# Working a nanobody against the DsbD N-terminal domain

The surface this nanobody covers is made mostly of loops, with some strand at its edges, and mixes prolines and other hydrophobic side chains with acidic and basic ones. It belongs to a thiol:disulfide interchange protein from Terriglobia that contains a DsbD N-terminal domain.

Target sequence: MRAKLTVSILAAALAAAAQPVQVLSVSAPVRTAAKRGGEAKLKLTLKLKDGYHVNSHTPNDDYLIPLRISWEKGPLEPIETVFPKPRLEKYPFSAKPVSVFSGAFEVTARFRVAASAPAGIMALSGKLRYQACTETMCLPPKTIDVKAPVEVVP

Starting nanobody: QVQLVESGGGLVQAGGSLRLSCAASGFTLNGYNTHWYRQAPGKEREWVAAITPDGTSPHYADSVKGRFTISRDNAKNTVYLQMNSLKPEDTAVYYCNVNEIPFHRRMGEYWGQGTQVTVSS

This is the structural model for those sequences.
């Protein structure tokens, strides 16, 4: 006697949540070379889709989520990350002007190359956190990966 | 475990009211800004309101100003969204979230199930 196995396929209808819109792109240099024990300097280009802005790295109200890059620990030790001067803009959703970036802008990252760093090409890795808004609505904050190749030379 | 749990959604007629709750476990809300977001079917999740840790500074999206009130009860470790004069366009799943300053960078990408609000015309 074979028992009939009724496979109740619980189709978890994964409600297809709308995929989060990614309105910020980051471009890194194709190659950056640096000596062991020296410094590397990388210019990242950040570009927002038209009609969007992000809170700057120095928002003027504490509930606003800042633009922030956090770098992964490794043979490339962060020294500083430099943002451009933000603009103050007035939006209907905020009583105060908001410190923002829009369009395309550069963020400069400086690193020390450890004397023990392996020679060759390695990836500098980080996380960029941002919150993008239009004039009338804000999206949830998003964290994206930032990667840039660095060639370590003896 | 760190959790935020939304509740209090339901079906309501246009012009009606609902009160949503955001209860925290595994941490205390009184150190963080707390936010409400909403997502209608086929639309981007959008910011609705925020409140400061001490409850003294509420902030609202323009679309809900004058109709919605955010508040907190730190003794109950809970944030509320009082929604009055509801419109069909307020129909969405509602989510709460905290500022990531005290959590790992990816906490803001964790979203629970939310609570459904449906406003019939």
């Amino acid at each position: 006697m074979r028992a009939k196995l009724t496979v109740s396929i619980l189709a978890a209808a994964l409600a297809a949540a709308a995929q989060p819109v990614q309105v910020l792109s980051v471009s890194a240099p194709v190659r950056t070379a640096a000596k062991r024990g020296g410094e590397a300097k990388l210019k990242l280009t950040l570009k927002l889709k038209d009609g969007y802005h992000v809170n700057s790295h120095t928002p003027n109200d504490d509930y606003l989520i800042p633009l922030r890059i956090s770098w992964e620990k490794g043979p490339l030790e962060p020294i500083e990350t430099v943002f451009p001067k933000p603009r103050l803009e007035k939006y209907p959703f905020s009583a105060k002007p908001v410190s923002v970036f829009s369009g395309a802008f550069e963020v400069t990252a400086r690193f020390r190359v450890a004397a023990s760093a392996p020679a060759g090409i390695m990836a500098l890795s980080g996380k960029l956190r941002y919150q993008a808004c239009t004039e009338t609505m804000c999206l949830p904050p998003k964290t994206i990966d930032v990667k840039a190749p660095v060639e370590v030379v003896p | 475990q760190v959790q935020l749990v939304e509740s209090g959604g339901g079906l309501v007629q246009a012009g009606g009211s609902l009160r949503l709750s955001c209860a925290a476990s595994g941490f205390t809300l009184n150190g963080y800004n707390t936010h409400w977001y909403r997502q209608a079917p086929g639309k981007e999740r959008e910011w609705v309101a925020a409140i400061t840790p001490d409850g003294t500074s509420p902030h609202y999206a323009d679309s809900v100003k004058g109709r919605f009130t955010i508040s907190r009860d730190n003794a109950k470790n809970t944030v509320y969204l009082q929604m009055n004069s509801l419109k069909p366009e307020d129909t969405a799943v509602y989510y709460c979230n905290v500022n990531e300053i005290p959590f790992h960078r990816r906490m803001g990408e964790y979203w629970g199930q939310g609570t459904q609000v449906t406003v019939s015309s």

All structures and binding changes here are computed, and none has been checked by experiment. Numbering runs sequentially along each chain, without an antibody scheme, and residues are the binder's unless marked as the target's.

At the start, framework residues Tyr37, Arg45 and Trp111 rest on target Pro140. Asn33, Trp47, Ala50 and His59 gather around target Tyr63, and Glu100 forms a salt bridge with target Arg129. Each design makes one swap in the best design so far and is compared with it.

## Design 1

Problem: Is Glu109His, in CDR3, predicted to gain or lose affinity?

Solution: It loses a great deal of predicted affinity. Glu109 has no lasting target contact, yet with histidine the binder cannot be placed reliably. The lost negative charge may matter, though the contacts do not show how. The starting design stays.

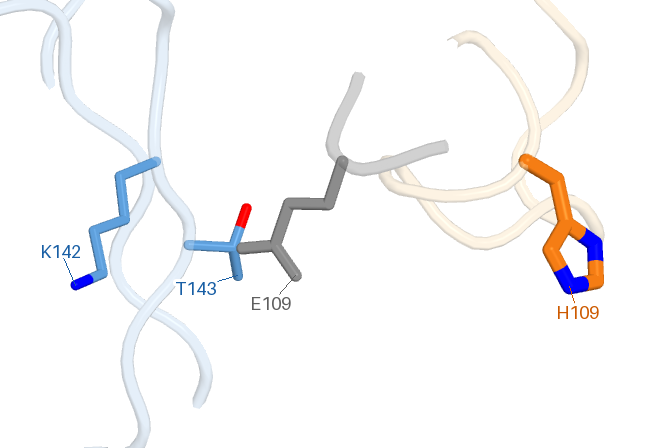
Glu109His is overlaid on the earlier pose near target Lys142 and Thr143, with the old side chain gray, the new one orange and target residues blue. The close-ups each come from a single predicted structure, whose polar contacts are dashed; the text counts only contacts that most of the models share.

## Design 2

Problem: Is any binding penalty expected from Thr52Gln, in CDR2?

Solution: Yes, a large predicted penalty. Thr52 only grazes target Asp62, and the glutamine variant has no dependable pose. A longer, neutral side chain may suit this acidic spot poorly. The swap is dropped.

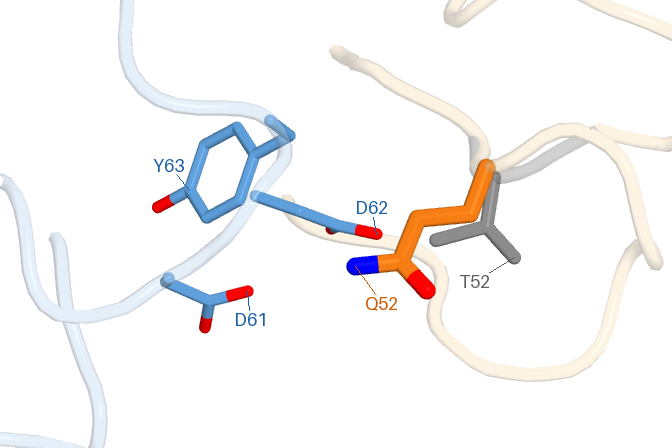
Thr52Gln is overlaid on the earlier pose beside target Asp61, Asp62 and Tyr63.

## Design 3

Problem: Describe the change in predicted affinity from Met107Asp, in CDR3.

Solution: Predicted affinity rises. Neither residue holds a contact with the target, but Glu109 gains a salt bridge to target Arg129. Aspartate may act indirectly, through the loop's shape or charge. This becomes the best design so far.

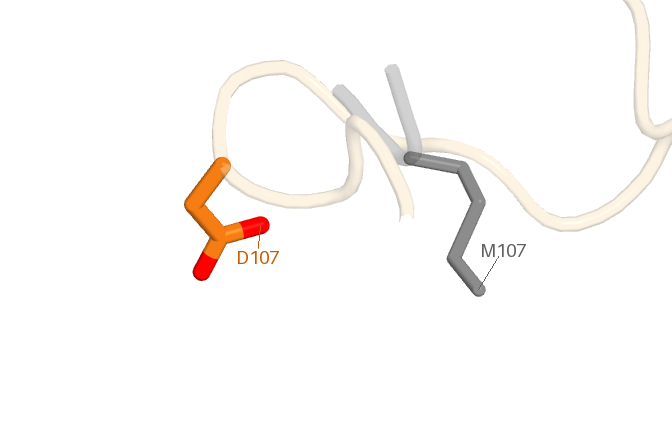
Met107Asp is shown in the new pose, with no target residue near enough to draw.

## Design 4

Problem: True or false: Pro102Asn, in CDR3, strengthens predicted binding.

Solution: False; predicted binding gets much weaker. Pro102 has no stable contact, while asparagine brushes target Arg68 and Phe103 comes to rest on target Arg129. Proline restricts the backbone, so its removal may loosen a useful loop shape. Pro102 stays.

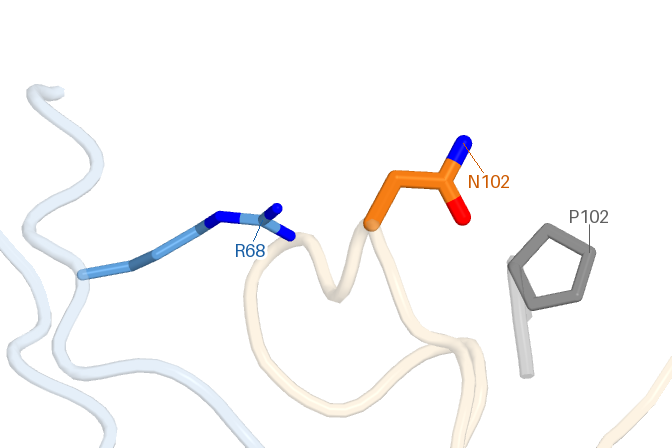
Pro102Asn is shown in the new pose near target Arg68.

## Design 5

Problem: In your view, does Arg106Pro, in CDR3, push predicted affinity up or down?

Solution: Down, and sharply, in the prediction. Neither side chain engages the target here, and Lys65 gains a hydrogen bond to the backbone of target Pro92. These contacts leave the loss unexplained. The swap is not kept.

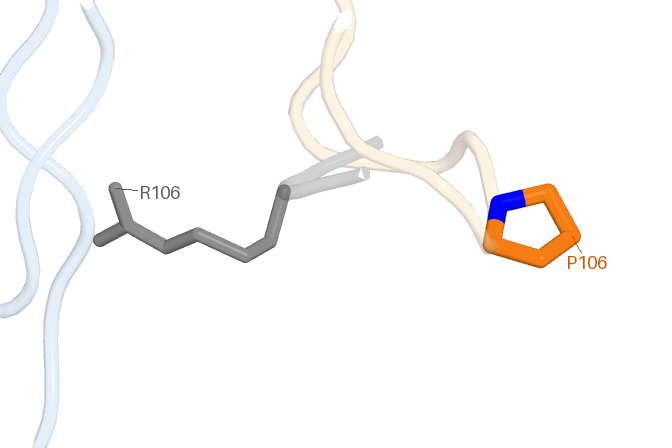
Arg106Pro is shown in the new pose, with no target residue within drawing range.

## Design 6

Problem: Explain whether Glu109Asp, in CDR3, gains or loses predicted affinity.

Solution: It loses predicted affinity. Aspartate keeps the salt bridge to target Arg129, and Lys65 again bonds to the backbone of target Pro92. Being one carbon shorter, aspartate may form the bridge with poorer geometry. Together with the histidine result, this suggests that both charge and reach matter. Glu109 stays.

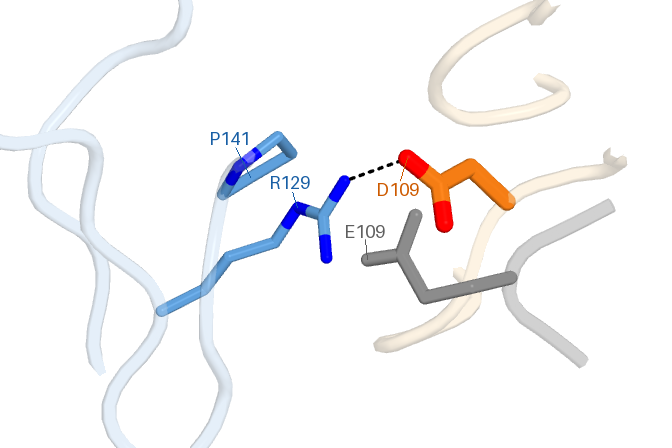
Glu109Asp is shown in the new pose near target Arg129 and Pro141.

## Design 7

Problem: Does the model show any binding penalty from Arg106Ser, in CDR3?

Solution: None, and no predicted bonus either. Serine, like arginine, makes no lasting contact. The positive charge seems dispensable, so its loss is unlikely to explain design 5. The best design so far is unchanged.

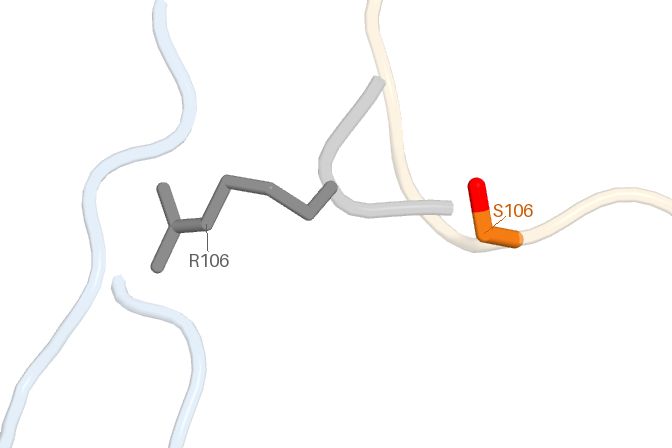
Arg106Ser is shown in the new pose, with no target residue close enough to appear.

## Design 8

Problem: How does predicted affinity change with Thr52Arg, in CDR2?

Solution: Predicted affinity rises. Where threonine only skims target Asp62, arginine lies against it and forms a salt bridge. His35 also settles on target Tyr63, Phe103 meets target Ile65, and Asn99 hydrogen-bonds to target Arg129. Since glutamine fares badly here, positive charge probably matters beyond length alone. Arg52 joins Asp107 in the best design so far.

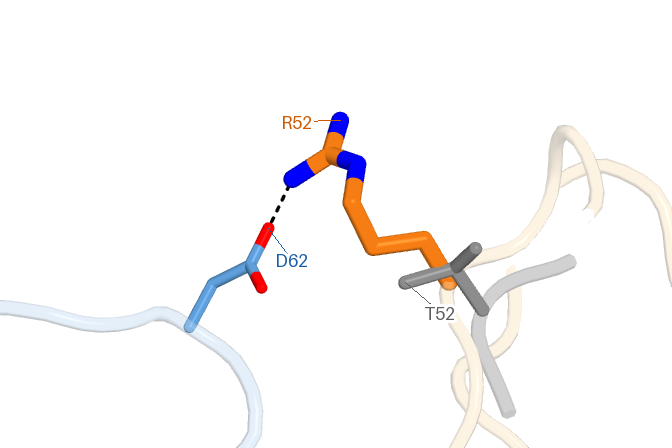
Thr52Arg is shown beside target Asp62.

## Design 9

Problem: True or false: Arg52Ser, in CDR2, improves modelled binding.

Solution: False; modelled binding is far weaker. Serine loses both the packing and the salt bridge with target Asp62, and the binder shifts. Asn33 gains contact with target Tyr63, but Tyr37 lets go of target Gln131, Asn99 of target Arg129, and Phe103 of target Ile65. Arg52 appears to steady the wider interface, and it stays.

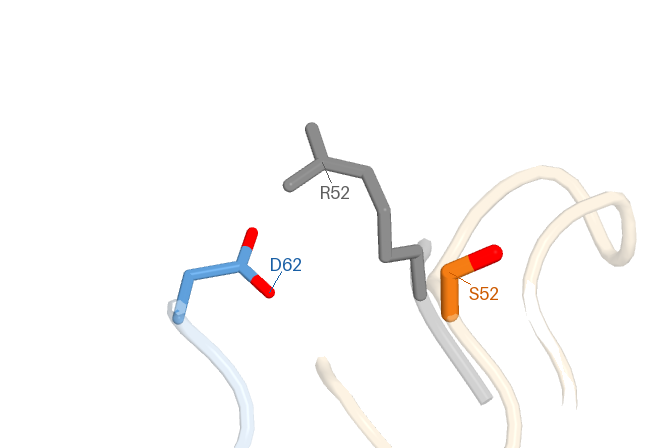
Arg52Ser is shown beside target Asp62.

## Design 10

Problem: Which way would you expect Phe103Asp, in CDR3, to move affinity?

Solution: Neither way, the prediction suggests. Phe103 lies on target Ile65 and Pro66, and its backbone hydrogen-bonds to target Arg68. Aspartate keeps none of this, and the His104 backbone also releases target Arg68. A new salt bridge from Arg52 to target Asp61 may compensate. The swap is not carried forward.

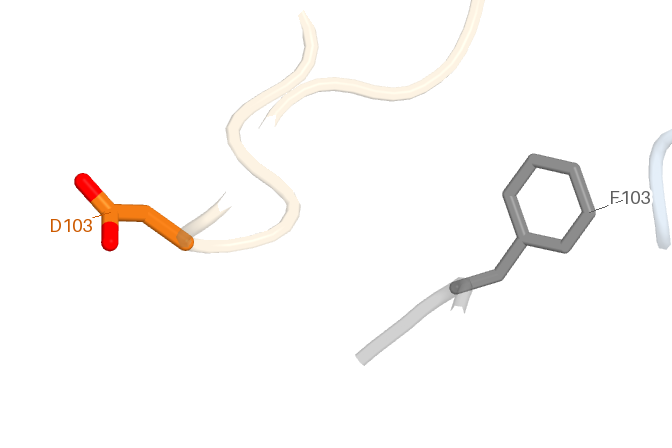
Phe103Asp is shown in the new pose, with no target residue near enough to draw.

## Design 11

Problem: Does the Gly108Asp variant, altered in CDR3, gain or lose predicted affinity?

Solution: Neither; predicted affinity is about the same. Neither residue has a persistent contact. Phe103 leaves target Ile65 and Pro66, and the His104 backbone loses its bond to target Arg68, again suggesting that these contacts are expendable. Gly108 stays.

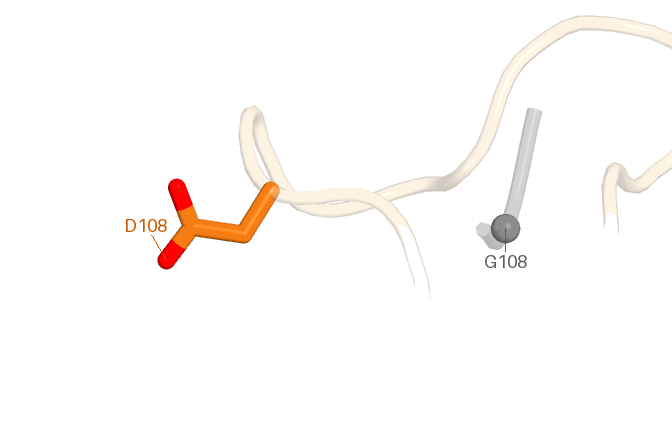
Gly108Asp is shown in the new pose, with no target residue within drawing range.

## Design 12

Problem: Is any binding penalty predicted from Arg106Pro, now with Arg52 present?

Solution: None; it is a predicted bonus. Position 106 still makes no stable contact, but His104 now hydrogen-bonds to the backbone of target Asp62 and rests on target Pro66, as Phe103 leaves target Ile65 and Pro66. Glu44 also bonds to the backbone of target Val21.

The same swap fares badly in design 5, which differs only in having Thr52. Proline may favor a loop shape that pays off once Arg52 is in place. Pro106 joins the best design so far.

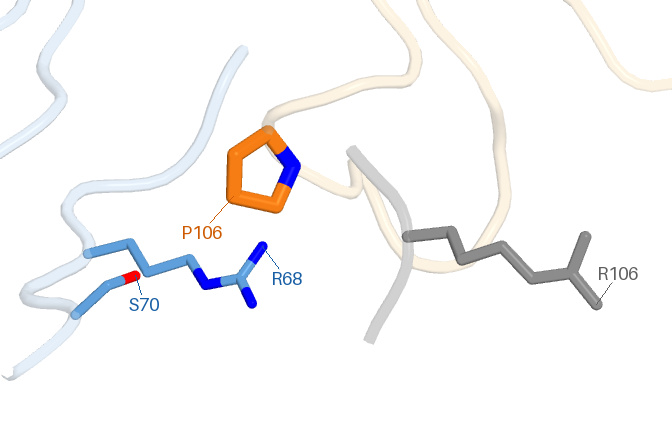
Arg106Pro is shown in the new pose near target Arg68 and Ser70.

## Design 13

Problem: Describe what Ala50Tyr, in CDR2, does to predicted affinity.

Solution: Predicted affinity falls. Alanine sits against target Tyr63. Tyrosine keeps that contact and adds packing and a hydrogen bond with target Asp62, on which Arg52 also settles. However, Asn33 loses its bond to the backbone of target Asp62, Tyr37 its bond to target Gln131, and Asn99 its contact with target Ile65. The large ring probably crowds a snug site. Ala50 stays.

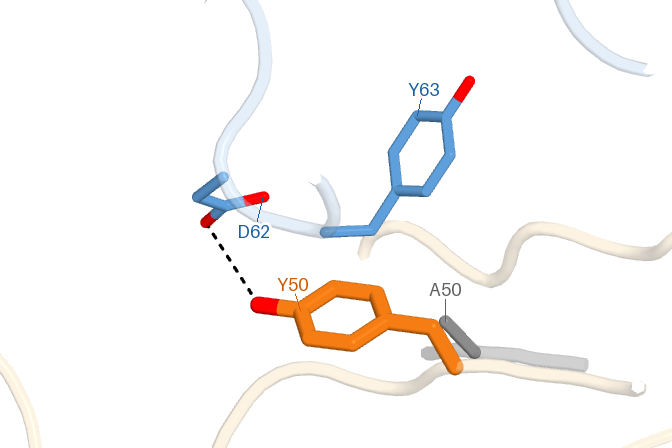
Ala50Tyr is shown beside target Asp62 and Tyr63.

## Design 14

Problem: True or false: Asn33Asp, in CDR1, is predicted to strengthen binding.

Solution: False; predicted binding gets much weaker. Asn33 hydrogen-bonds to both the backbone and side chain of target Asp62, whereas the aspartate variant cannot be placed with confidence. The likely cause is that a hydrogen-bond donor becomes a negative charge facing another. The swap is dropped.

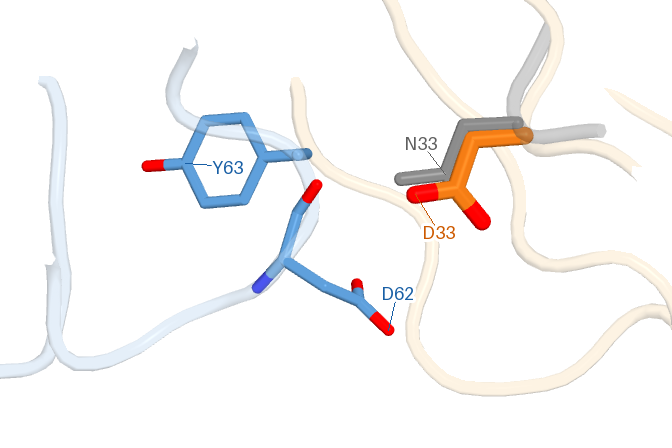
Asn33Asp is overlaid on the earlier pose beside target Asp62 and Tyr63.

## Design 15

Problem: Would you say Arg52Ser pushes predicted affinity up or down, now with Pro106 present?

Solution: Down, by a wide predicted margin. The salt bridge to target Asp62 disappears, and serine offers no replacement. Asn33 picks up target Tyr63, but hydrogen bonds vanish from Tyr37 to target Gln131, Asn99 to target Arg129, and His104 to the backbone of target Asp62. This fits the idea that the Pro106 arrangement depends on Arg52, which stays.

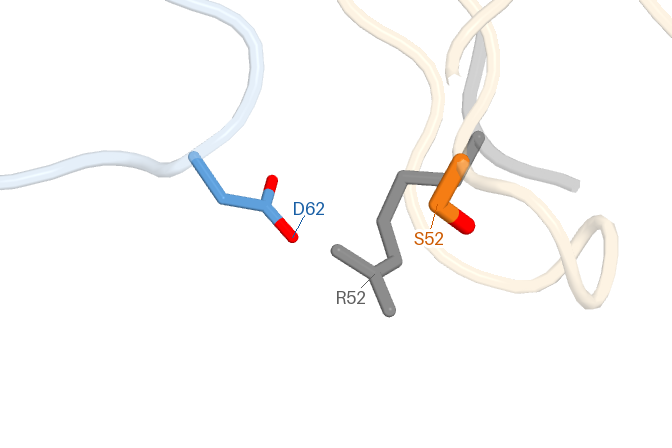
Arg52Ser is shown next to target Asp62.

## Design 16

Problem: Explain whether His104Ile, in CDR3, is expected to gain or lose affinity.

Solution: It loses predicted affinity. Histidine bonds to the backbone of target Asp62 and lies on target Pro66; isoleucine does neither. Phe103 returns to target Pro66 and Arg52 presses against target Asp62, but these apparently cannot replace a ring that both packs and hydrogen-bonds. His104 stays.

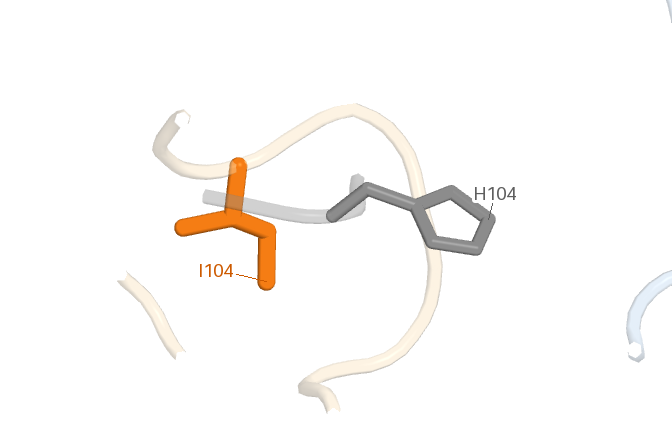
His104Ile is shown in the new pose, with no target residue close enough to appear.

## Design 17

Problem: Any predicted binding penalty from His35Lys, in CDR1?

Solution: None, and no predicted bonus either. Both residues lean on target Tyr63, and lysine adds a hydrogen bond to its backbone. Trp47 gains contact with target Phe93, while Asn99 loses its bond to target Arg129. The gains and loss seem to cancel, and His35 stays.

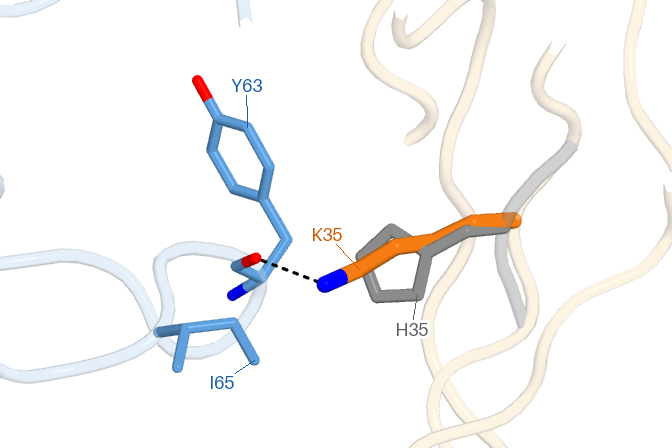
His35Lys is shown beside target Tyr63 and Ile65.

## What this target wants

The best overall is design 12, carrying Thr52Arg + Arg106Pro + Met107Asp. It is predicted to bind far better than the starting nanobody, with a confidently modelled interface.

Final sequence: QVQLVESGGGLVQAGGSLRLSCAASGFTLNGYNTHWYRQAPGKEREWVAAIRPDGTSPHYADSVKGRFTISRDNAKNTVYLQMNSLKPEDTAVYYCNVNEIPFHRPDGEYWGQGTQVTVSS

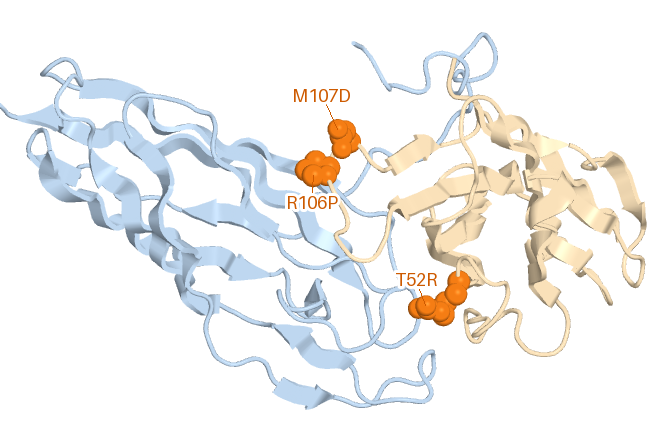
The final complex shows the target in pale blue, the binder in pale orange, and side chains that differ from the start as orange spheres.

The predictions favor positive charge and hydrogen-bond donors around target Asp62: arginine at 52, asparagine at 33 and histidine at 104. Beside target Tyr63, they favor a small residue at 50 and accept histidine or lysine at 35. Target Arg129 is best served by glutamate at 109, with Asn99 adding a hydrogen bond.

The framework supplies much of the remaining interface, although no swap tests it. Tyr37, Arg45 and Trp111 cover target Pro140, Trp47 meets target Tyr63 and Cys138, and Glu44 lies on target Val21 and Leu139.

Within CDR3, the predictions favor Pro102 and Asp107, and Pro106 only in the company of Arg52, probably through indirect effects on the loop. Positions 103 and 108 tolerate aspartate without benefit. They argue against acid at 33, glutamine or serine at 52, bulk at 50, asparagine at 102, isoleucine at 104, and shortening or removing the acidic side chain at 109.